Student: What is the target?

Tutor: A PadR family transcriptional regulator from Nostocaceae, possibly just one domain of it. The site spans a helix end, the loop after it, a pair of strands and the start of another helix.

Student: The target's sequence is: MAKHQFLLSSLEQDLLTLLRSHNGFYGLEILNVINQVRSKYKIKLLTCGSLYTTLGRMETQNFITSISSKTEKTPRRRYYTISQSGEEALKLIEEYRDRLASWSK

The starting binder, a nanobody, is: EVQLQESGGGLVQAGGSLRLSCAASGSTVSSNNFGWYRQAPGKQREVVAVITSSGITEYVDSVKGRFTISRDNAKNTVYLQMNSLKPEDTAVYYCNVPVNRRTGRIEWGKGTLVTVSS

This is the structural model for those sequences.
């Protein structure tokens, strides 16, 4: 069973946030959405290679799941959704940040 | 407030069929993706099928060719036709719909139990 990774990268947190708020996206849709948002904040655009490397790692860690059409040997596209473990990982990060924000002596 | 109500679950023998319905209220669903998920005892909830806002459908490999997701936007209702049911399909089935809220949370239904006996 995959264990919770407490320190997610900024991109991993963005991906989980996006996928938690929707019932999934194809990979190119994820790229387009993130880059539209990044462009508004003048943040360096995400490359296709970096995105798919990160999605692959997150799927191996069971934070996300993908679905593909199997009409050929190689799937045409993958549709990515957040897993329950990914939801829990993001919730823990948010709780940690909330505890920092509400800290008082 | 969005509310989701799944129905159509029950006990069925292997090889049988069931049709699940998920009626949504309090939300406009025409621009959203819908999903059916299931959770077997002792397992994490897993995606079963998705229908995109444009009507494209996607299925987990274990149900391809047996399950069909469909949507009636006028009724705010999503369906899952389940044919050739197997004991491993036994689970509580959930639908969800994304909601456009400040938190961006997905709303989940309460679930409907499907039991497939061998």
């Amino acid at each position: 069973m995959a264990k919770h990774q407490f320190l997610l990268s900024s991109l991993e947190q963005d991906l989980l946030t996006l996928l938690r708020s929707h019932n999934g996206f194809y990979g190119l849709e994820i790229l387009n959405v993130i880059n539209q948002v990044r462009s508004k904040y003048k943040i360096k655009l995400l490359t296709c290679g970096s995105l798919y490397t990160t999605l692959g790692r997150m799927e191996t860690q069971n934070f996300i799941t993908s679905i593909s059409s199997k009409t050929e040997k190689t799937p045409r596209r993958r549709y990515y959704t957040i897993s329950q473990s990914g939801e829990e990982a993001l919730k823990l990060i948010e709780e940690y940040r909330d505890r920092l924000a509400s800290w008082s002596k | 407030e969005v509310q989701l109500q799944e129905s159509g679950g029950g006990l069925v023998q292997a090889g049988g069929s069931l049709r699940l319905s998920c009626a949504a209220s309090g939300s406009t669903v025409s621009s959203n993706n819908f999903g059916w998920y299931r959770q077997a005892p002792g397992k994490q909830r897993e995606v079963v099928a998705v229908i995109t806002s444009s009507g494209i459908t996607e299925y987990v490999d274990s149900v391809k060719g047996r399950f069909t997701i469909s949507r009636d936007n006028a009724k705010n209702t999503v369906y899952l036709q389940m044919n050739s049911l197997k004991p491993e399909d036994t689970a509580v089935y959930y639908c969800n719909v994304p909601v456009n809220r400040r938190t961006g949370r997905i709303e989940w239904g309460k679930g409907t139990l499907v039991t497939v006996s061998s």

How do they meet?

Tutor: The structures and binding effects here are all computed, so experiments might show something different. Numbering is sequential along each chain, not an antibody scheme. The binder's N33, Y37 and N96 hydrogen-bond to the target's loop residue N23. CDR2 lies against the target's Y79, while framework residues Q44 and R45 reach the helix at its Q84. Each variant is compared with the parent, the best design so far.

Student: Is N33R+V97F beneficial, detrimental or neutral?

Tutor: Strongly detrimental in the prediction, with no reliable pose. N33, in CDR1, hydrogen-bonds to the target's N23, G24 and Y79, whereas V97, in CDR3, only grazes N23. Arginine may be too long for those close bonds, but the bulky phenylalanine could also be responsible.

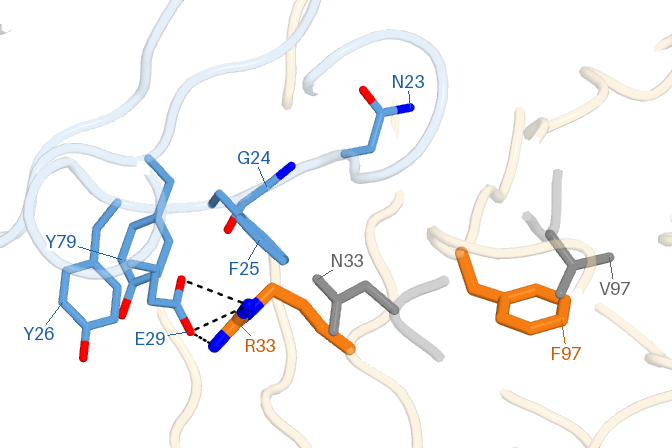
N33R+V97F near the target's N23, G24 and Y79, with old side chains gray, new ones orange and target residues blue. Only one of the repeated predictions is pictured each time, with dashes for its possible hydrogen bonds; the text follows the consensus of the predictions, so the two can differ.

Student: What is the expected affinity change for N33L+T52F?

Tutor: A large decrease, again without a dependable pose. Leucine is about asparagine's size but cannot make its side-chain hydrogen bonds. T52, in CDR2, already rests against the target's Y79, so a ring might crowd it. Either change could matter.

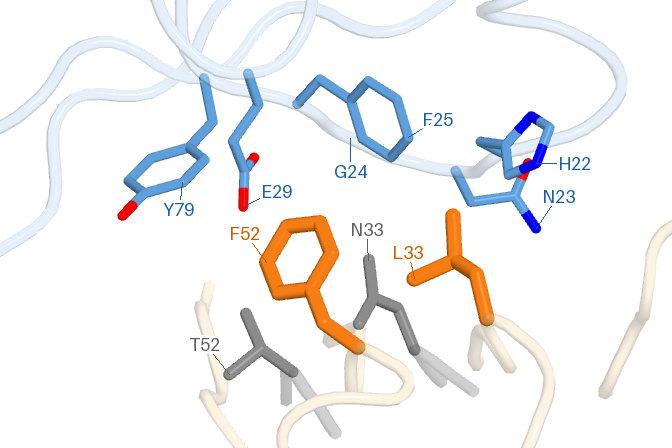
N33L+T52F with the target's N23, G24 and Y79.

Student: What happens to binding with I56T+T57E?

Tutor: It is predicted to improve, so this becomes the parent. In CDR2, T56 skims the target's Y26 and R77 as isoleucine did, and E57 brushes its S69, where threonine had no lasting contact. Elsewhere the binder's V47, V50 and E58 gain packing on the target's T65, I67 and S68, respectively, though N33 loses its bond to G24. The pair may seat the binder better along that strand.

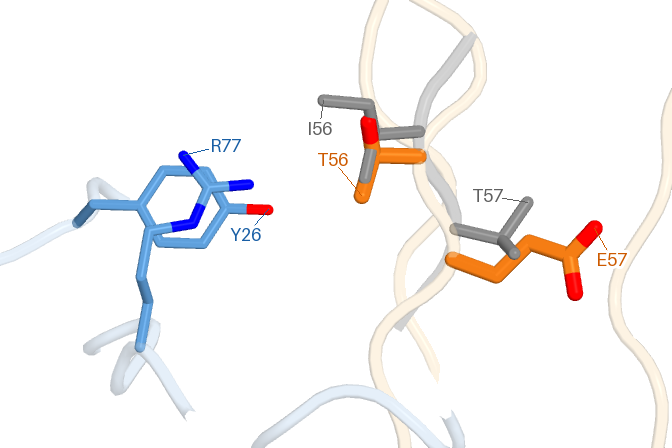
I56T+T57E beside the target's Y26 and R77.

Student: How would you label N33Y+Y59W?

Tutor: Severely detrimental, as modelled, and no trustworthy pose emerges. In this parent N33 bonds to the target's H22, N23 and Y79. Y59, in CDR2, pairs backbones with the target's S68 and leans on its K70. Both replacements are larger, and either might disturb the fit.

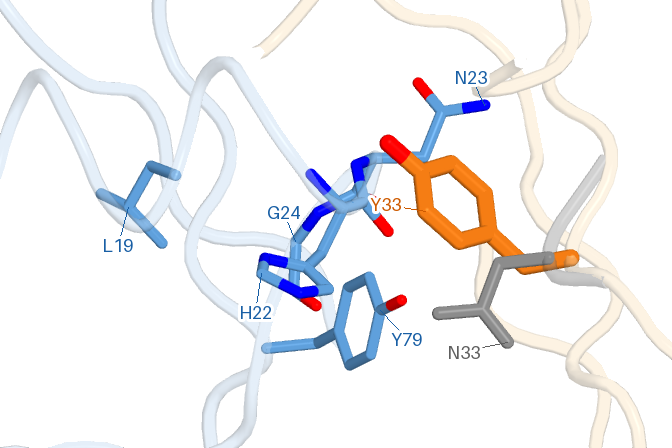
N33Y, with the variant laid onto the parent's pose, near the target's H22, N23 and Y79.

Student: How should affinity change with E57G+R101F?

Tutor: A decrease is predicted. G57 gives up glutamate's light touch on the target's S69, while F101, in CDR3, lies against its H22 as arginine did. The binder's V50 and T52 lose packing on I67 and Y79, and N33 loses its H22 bond. Glycine may loosen CDR2, but its effect is not isolated.

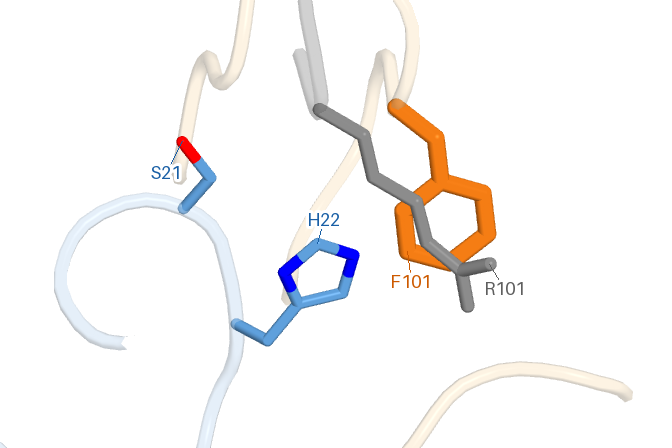
R101F beside the target's S21 and H22.

Student: What if we go with N96D+R101K?

Tutor: Predicted binding gets much weaker, and the pose becomes uncertain. N96, in CDR3, hydrogen-bonds to the target's N23. Aspartate keeps the shape but trades a hydrogen-bond donor for a negative charge, which may suit that spot poorly. Lysine could also contribute by altering the contact with the target's H22.

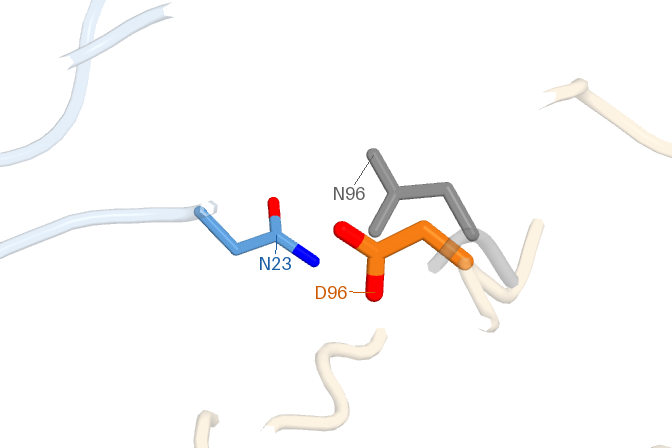
N96D, with the variant laid onto the parent's pose, next to the target's N23.

Student: Which label fits R101H?

Tutor: Neutral, by prediction, and the parent stays. Histidine loses arginine's packing on the target's H22, while the binder's N33 and N96 gain bonds to G24 and N23. The arginine contact therefore seems dispensable.

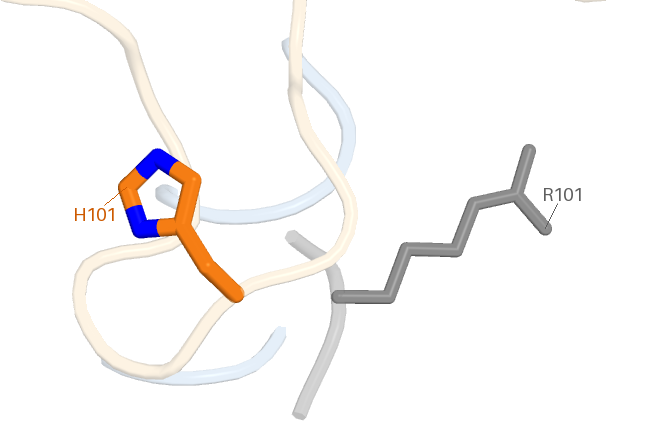
R101H, with the old binder laid onto the new pose and no target residue close enough to draw.

Student: What affinity change is expected from N33F+P98Q?

Tutor: A steep drop, with no convincing pose. Phenylalanine cannot reproduce N33's side-chain hydrogen bonds, and glutamine replaces a rigid CDR3 proline that sits against the target's H22 and N23. Both alter how the binder meets the same loop, so I cannot separate them.

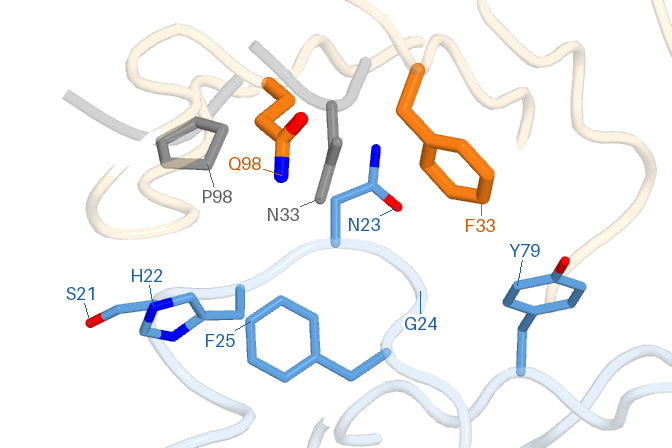
N33F+P98Q around the target's H22, N23 and Y79.

Student: What does Y59S do to binding?

Tutor: It weakens it greatly in the model, leaving the pose unresolved. Serine could in principle keep the backbone bond to the target's S68, and it lacks the ring that lies on K70. Those contacts alone do not establish why the effect is so large.

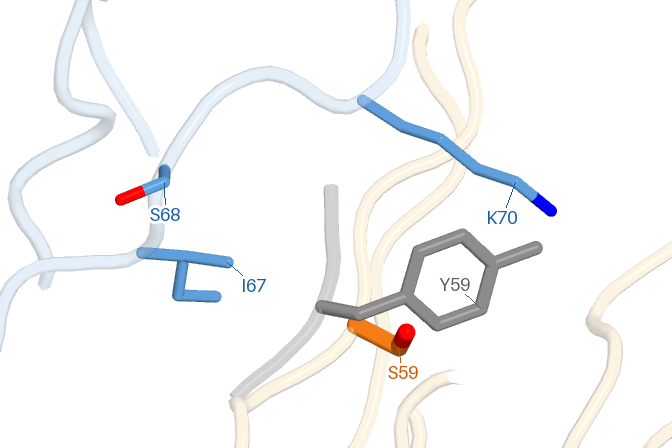
Y59S near the target's I67, S68 and K70.

Student: Is N96Y+T103Y beneficial, detrimental or neutral?

Tutor: Highly detrimental, according to the prediction, with no settled pose. Tyrosine probably cannot fit where the short N96 bonds to the target's N23. T103, also in CDR3, hardly reaches the target's R20, and the effect of a ring there is unknown.

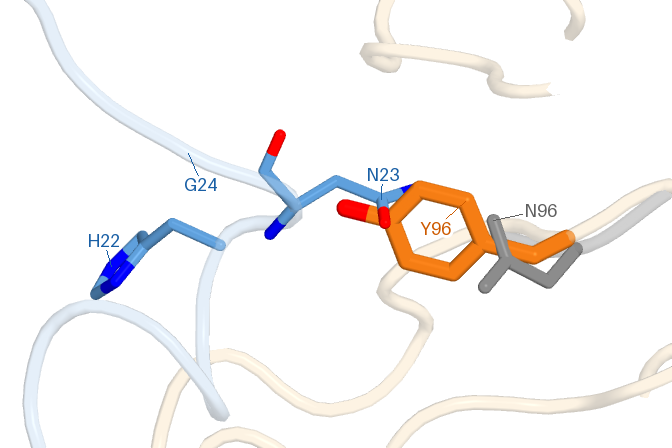
N96Y, with the variant laid onto the parent's pose, beside the target's H22, N23 and G24.

Student: What is the expected affinity change for E57L+N96Q?

Tutor: A large decrease, and no pose is credible. Glutamine keeps the amide but adds a carbon, which could misplace the bond to the target's N23. Leucine also removes a charge near the target's S69, so the cause remains open.

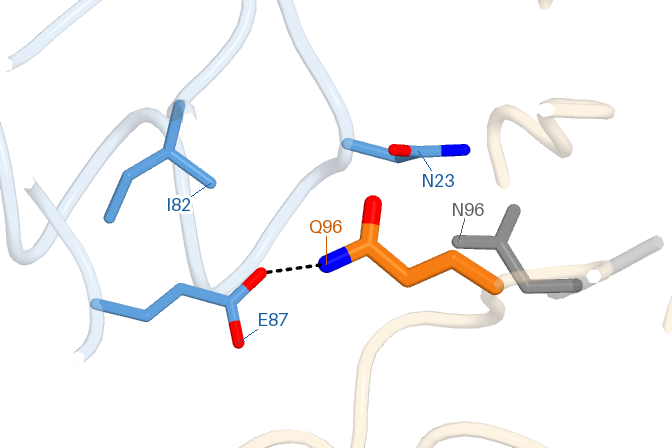
N96Q with the target's N23, I82 and E87.

Student: What happens if we go with E58A?

Tutor: Predicted binding improves, and this is the new parent. E58, in CDR2, hydrogen-bonds to the target's Y26 and S69 backbone and presses against several neighbors. Alanine keeps only the packing on I67. Meanwhile the binder's N33 trades bonds to H22 and Y79 for bonds to the N23 and G24 backbones. Perhaps burying a charged group costs more than its hydrogen bonds repay.

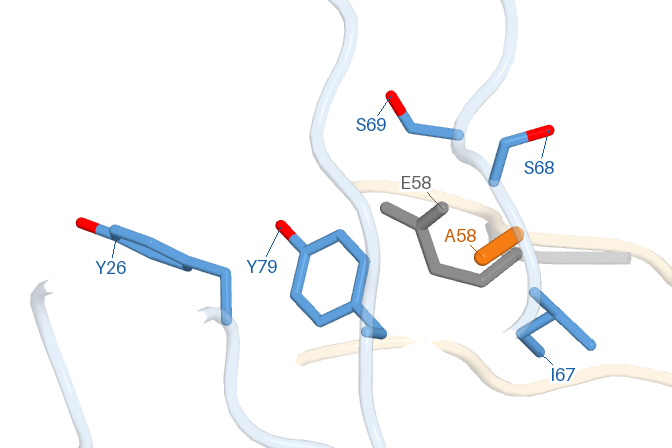
E58A among the target's Y26, I67, S68, S69 and Y79.

Student: How would you label Y59D?

Tutor: Neutral in the model, so it is not adopted. Aspartate keeps the backbone bond to the target's S68 and loses the packing on K70, while the binder's K64 gains a bond to S68. The ring is apparently not essential, and the contacts do not explain why serine fares so much worse.

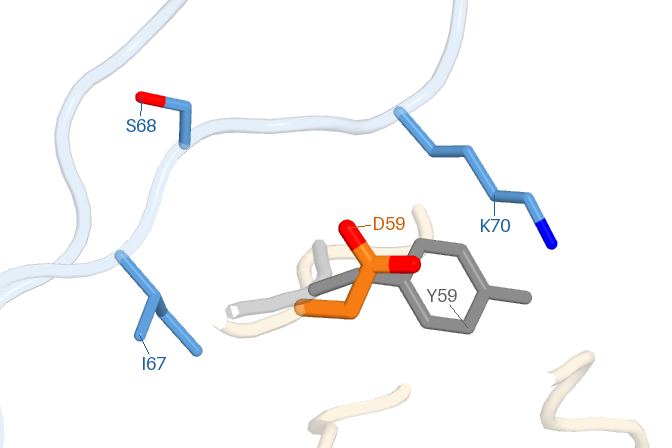
Y59D near the target's I67, S68 and K70.

Student: How should affinity change with G35Y?

Tutor: A sharp fall is predicted, with no reliable pose. G35, in CDR1, only just meets the target's N23. Having no side chain, it probably leaves room for that residue, and tyrosine would fill the space.

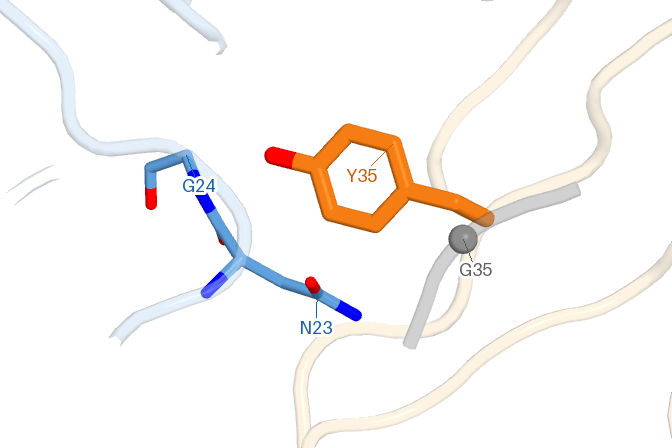
G35Y beside the target's N23 and G24.

Student: What happens to binding with P98I+I106V?

Tutor: It is expected to get weaker. Isoleucine preserves proline's packing on the target's S21 and H22, but the shorter V106, in CDR3, loses contact with its R20 and S21. The binder's N33 and Y37 also lose hydrogen bonds to N23, suggesting a poorer hold on the loop.

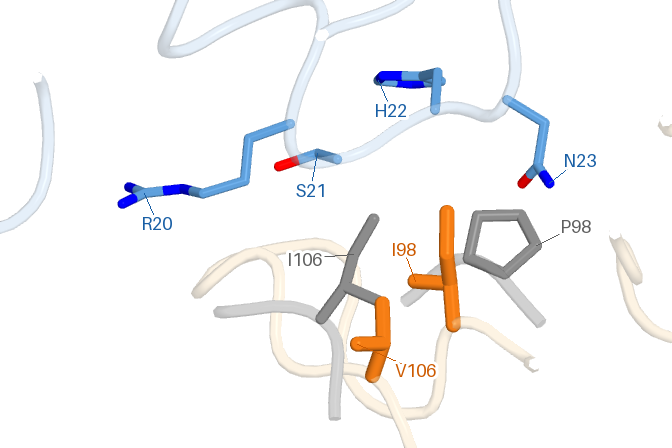
P98I+I106V along the target's R20, S21, H22 and N23.

Student: Which label fits Y59D+I106R?

Tutor: Beneficial, as predicted, and both mutations carry forward. D59 keeps the backbone bond to the target's S68. Where isoleucine merely packed, R106 hydrogen-bonds to the target's N23 and the backbones of L19, R20 and H22. Arginine suits a helix end, where exposed carbonyls can accept its hydrogens. The binder's N33 gains a bond to H22, though E57 loses a salt bridge with K70. Since Y59D alone is neutral, I106R probably supplies the gain.

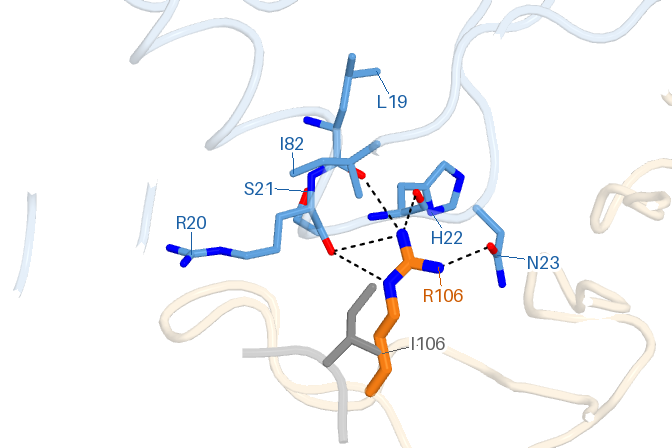
I106R with the target's L19, R20, H22 and N23.

Student: What affinity change is expected from G104E?

Tutor: A decrease. G104, in CDR3, grazes the target's R20, but glutamate forms no lasting contact. The binder's R105 ends up near the like-charged R20, and N33 loses its hold on H22, although R106 gains a salt bridge with the target's E87. Losing glycine may reshape CDR3 unfavorably.

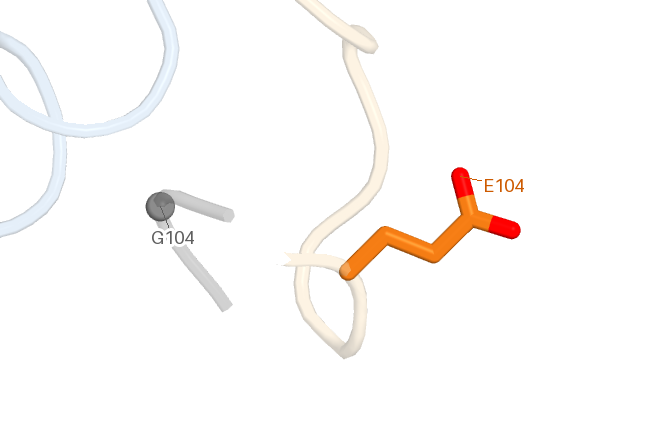
G104E, with the old binder laid onto the new pose and no target residue close enough to draw.

Student: What if we go with D59T+P98S?

Tutor: Modelled binding gets weaker. T59 retains the backbone bond to the target's S68, but the binder's A58 and K64 lose their contacts there. Serine only brushes the target's S21, whereas proline covers S21, H22 and N23. Either loss could account for the decline.

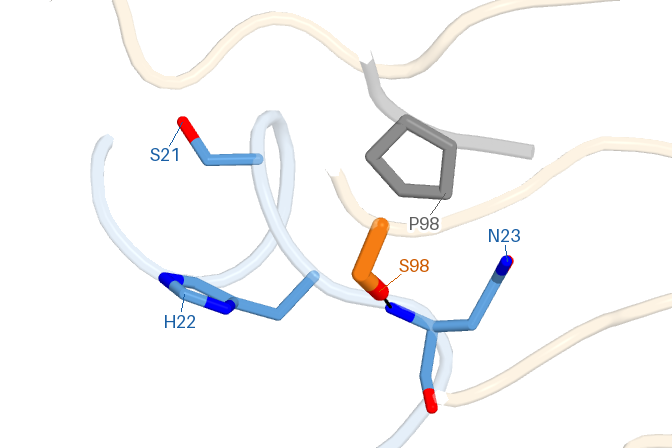
P98S beside the target's S21, H22 and N23.

Student: Is G35T+R101P beneficial, detrimental or neutral?

Tutor: Strongly detrimental in the prediction. T35 still scarcely meets the target's N23, and proline weakens the contact with its S21. The binder's N33 loses its H22 contacts and a bond to N23, though E57 regains the salt bridge with K70. Threonine may crowd the loop, or proline may bend CDR3.

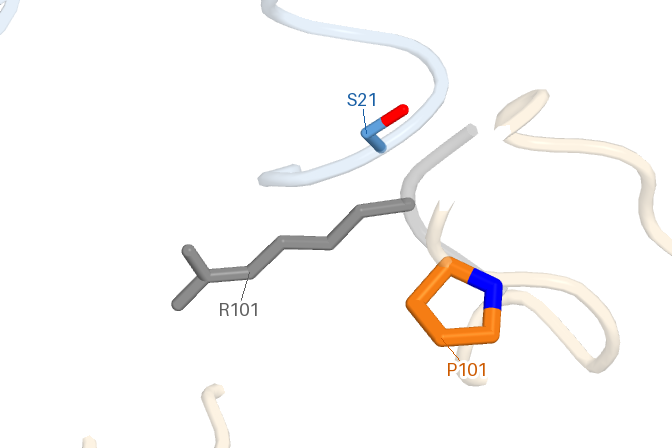
R101P next to the target's S21.

Student: Which design is best overall?

Tutor: The one carrying I56T+T57E+E58A+Y59D+I106R. It is predicted to bind far better than the start, with a confidently modelled interface.

Its sequence is: EVQLQESGGGLVQAGGSLRLSCAASGSTVSSNNFGWYRQAPGKQREVVAVITSSGTEADVDSVKGRFTISRDNAKNTVYLQMNSLKPEDTAVYYCNVPVNRRTGRREWGKGTLVTVSS

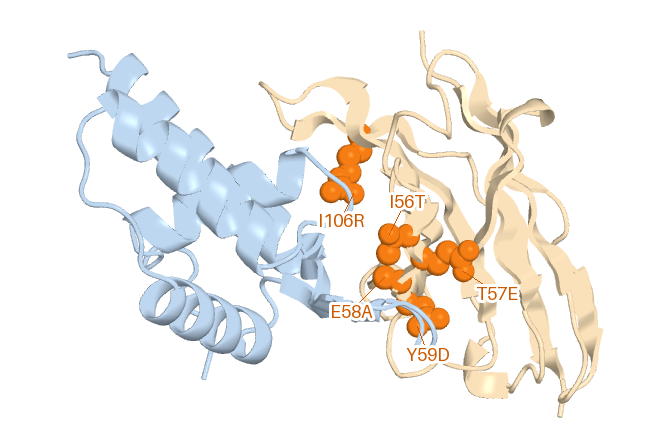
The final complex, with the target pale blue, the binder pale orange and side chains that differ from the start as orange spheres.

Student: What does this target want from a binder?

Tutor: The predictions favor a polar grip on its loop around N23, made by the binder's N33, Y37 and N96, with R106 bonding to the adjoining helix end. They favor keeping glycine at binder positions 35 and 104 and proline at 98. Every variant replacing N33, N96 or P98 fares worse, though each also carries a second mutation.

Along the target's strands, they favor a small alanine at binder position 58, compact side chains such as V47, V50 and T52 against I67 and Y79, and backbone bonds from E57 and D59 to the target's K70 and S68. The binder's Q44 and R45 hold the helix at Q84. Avoid bulk near the target's N23, a glutamate at binder position 58 or 104, and the assumption that a backbone contact tolerates any side chain, since serine at 59 is predicted to weaken binding greatly.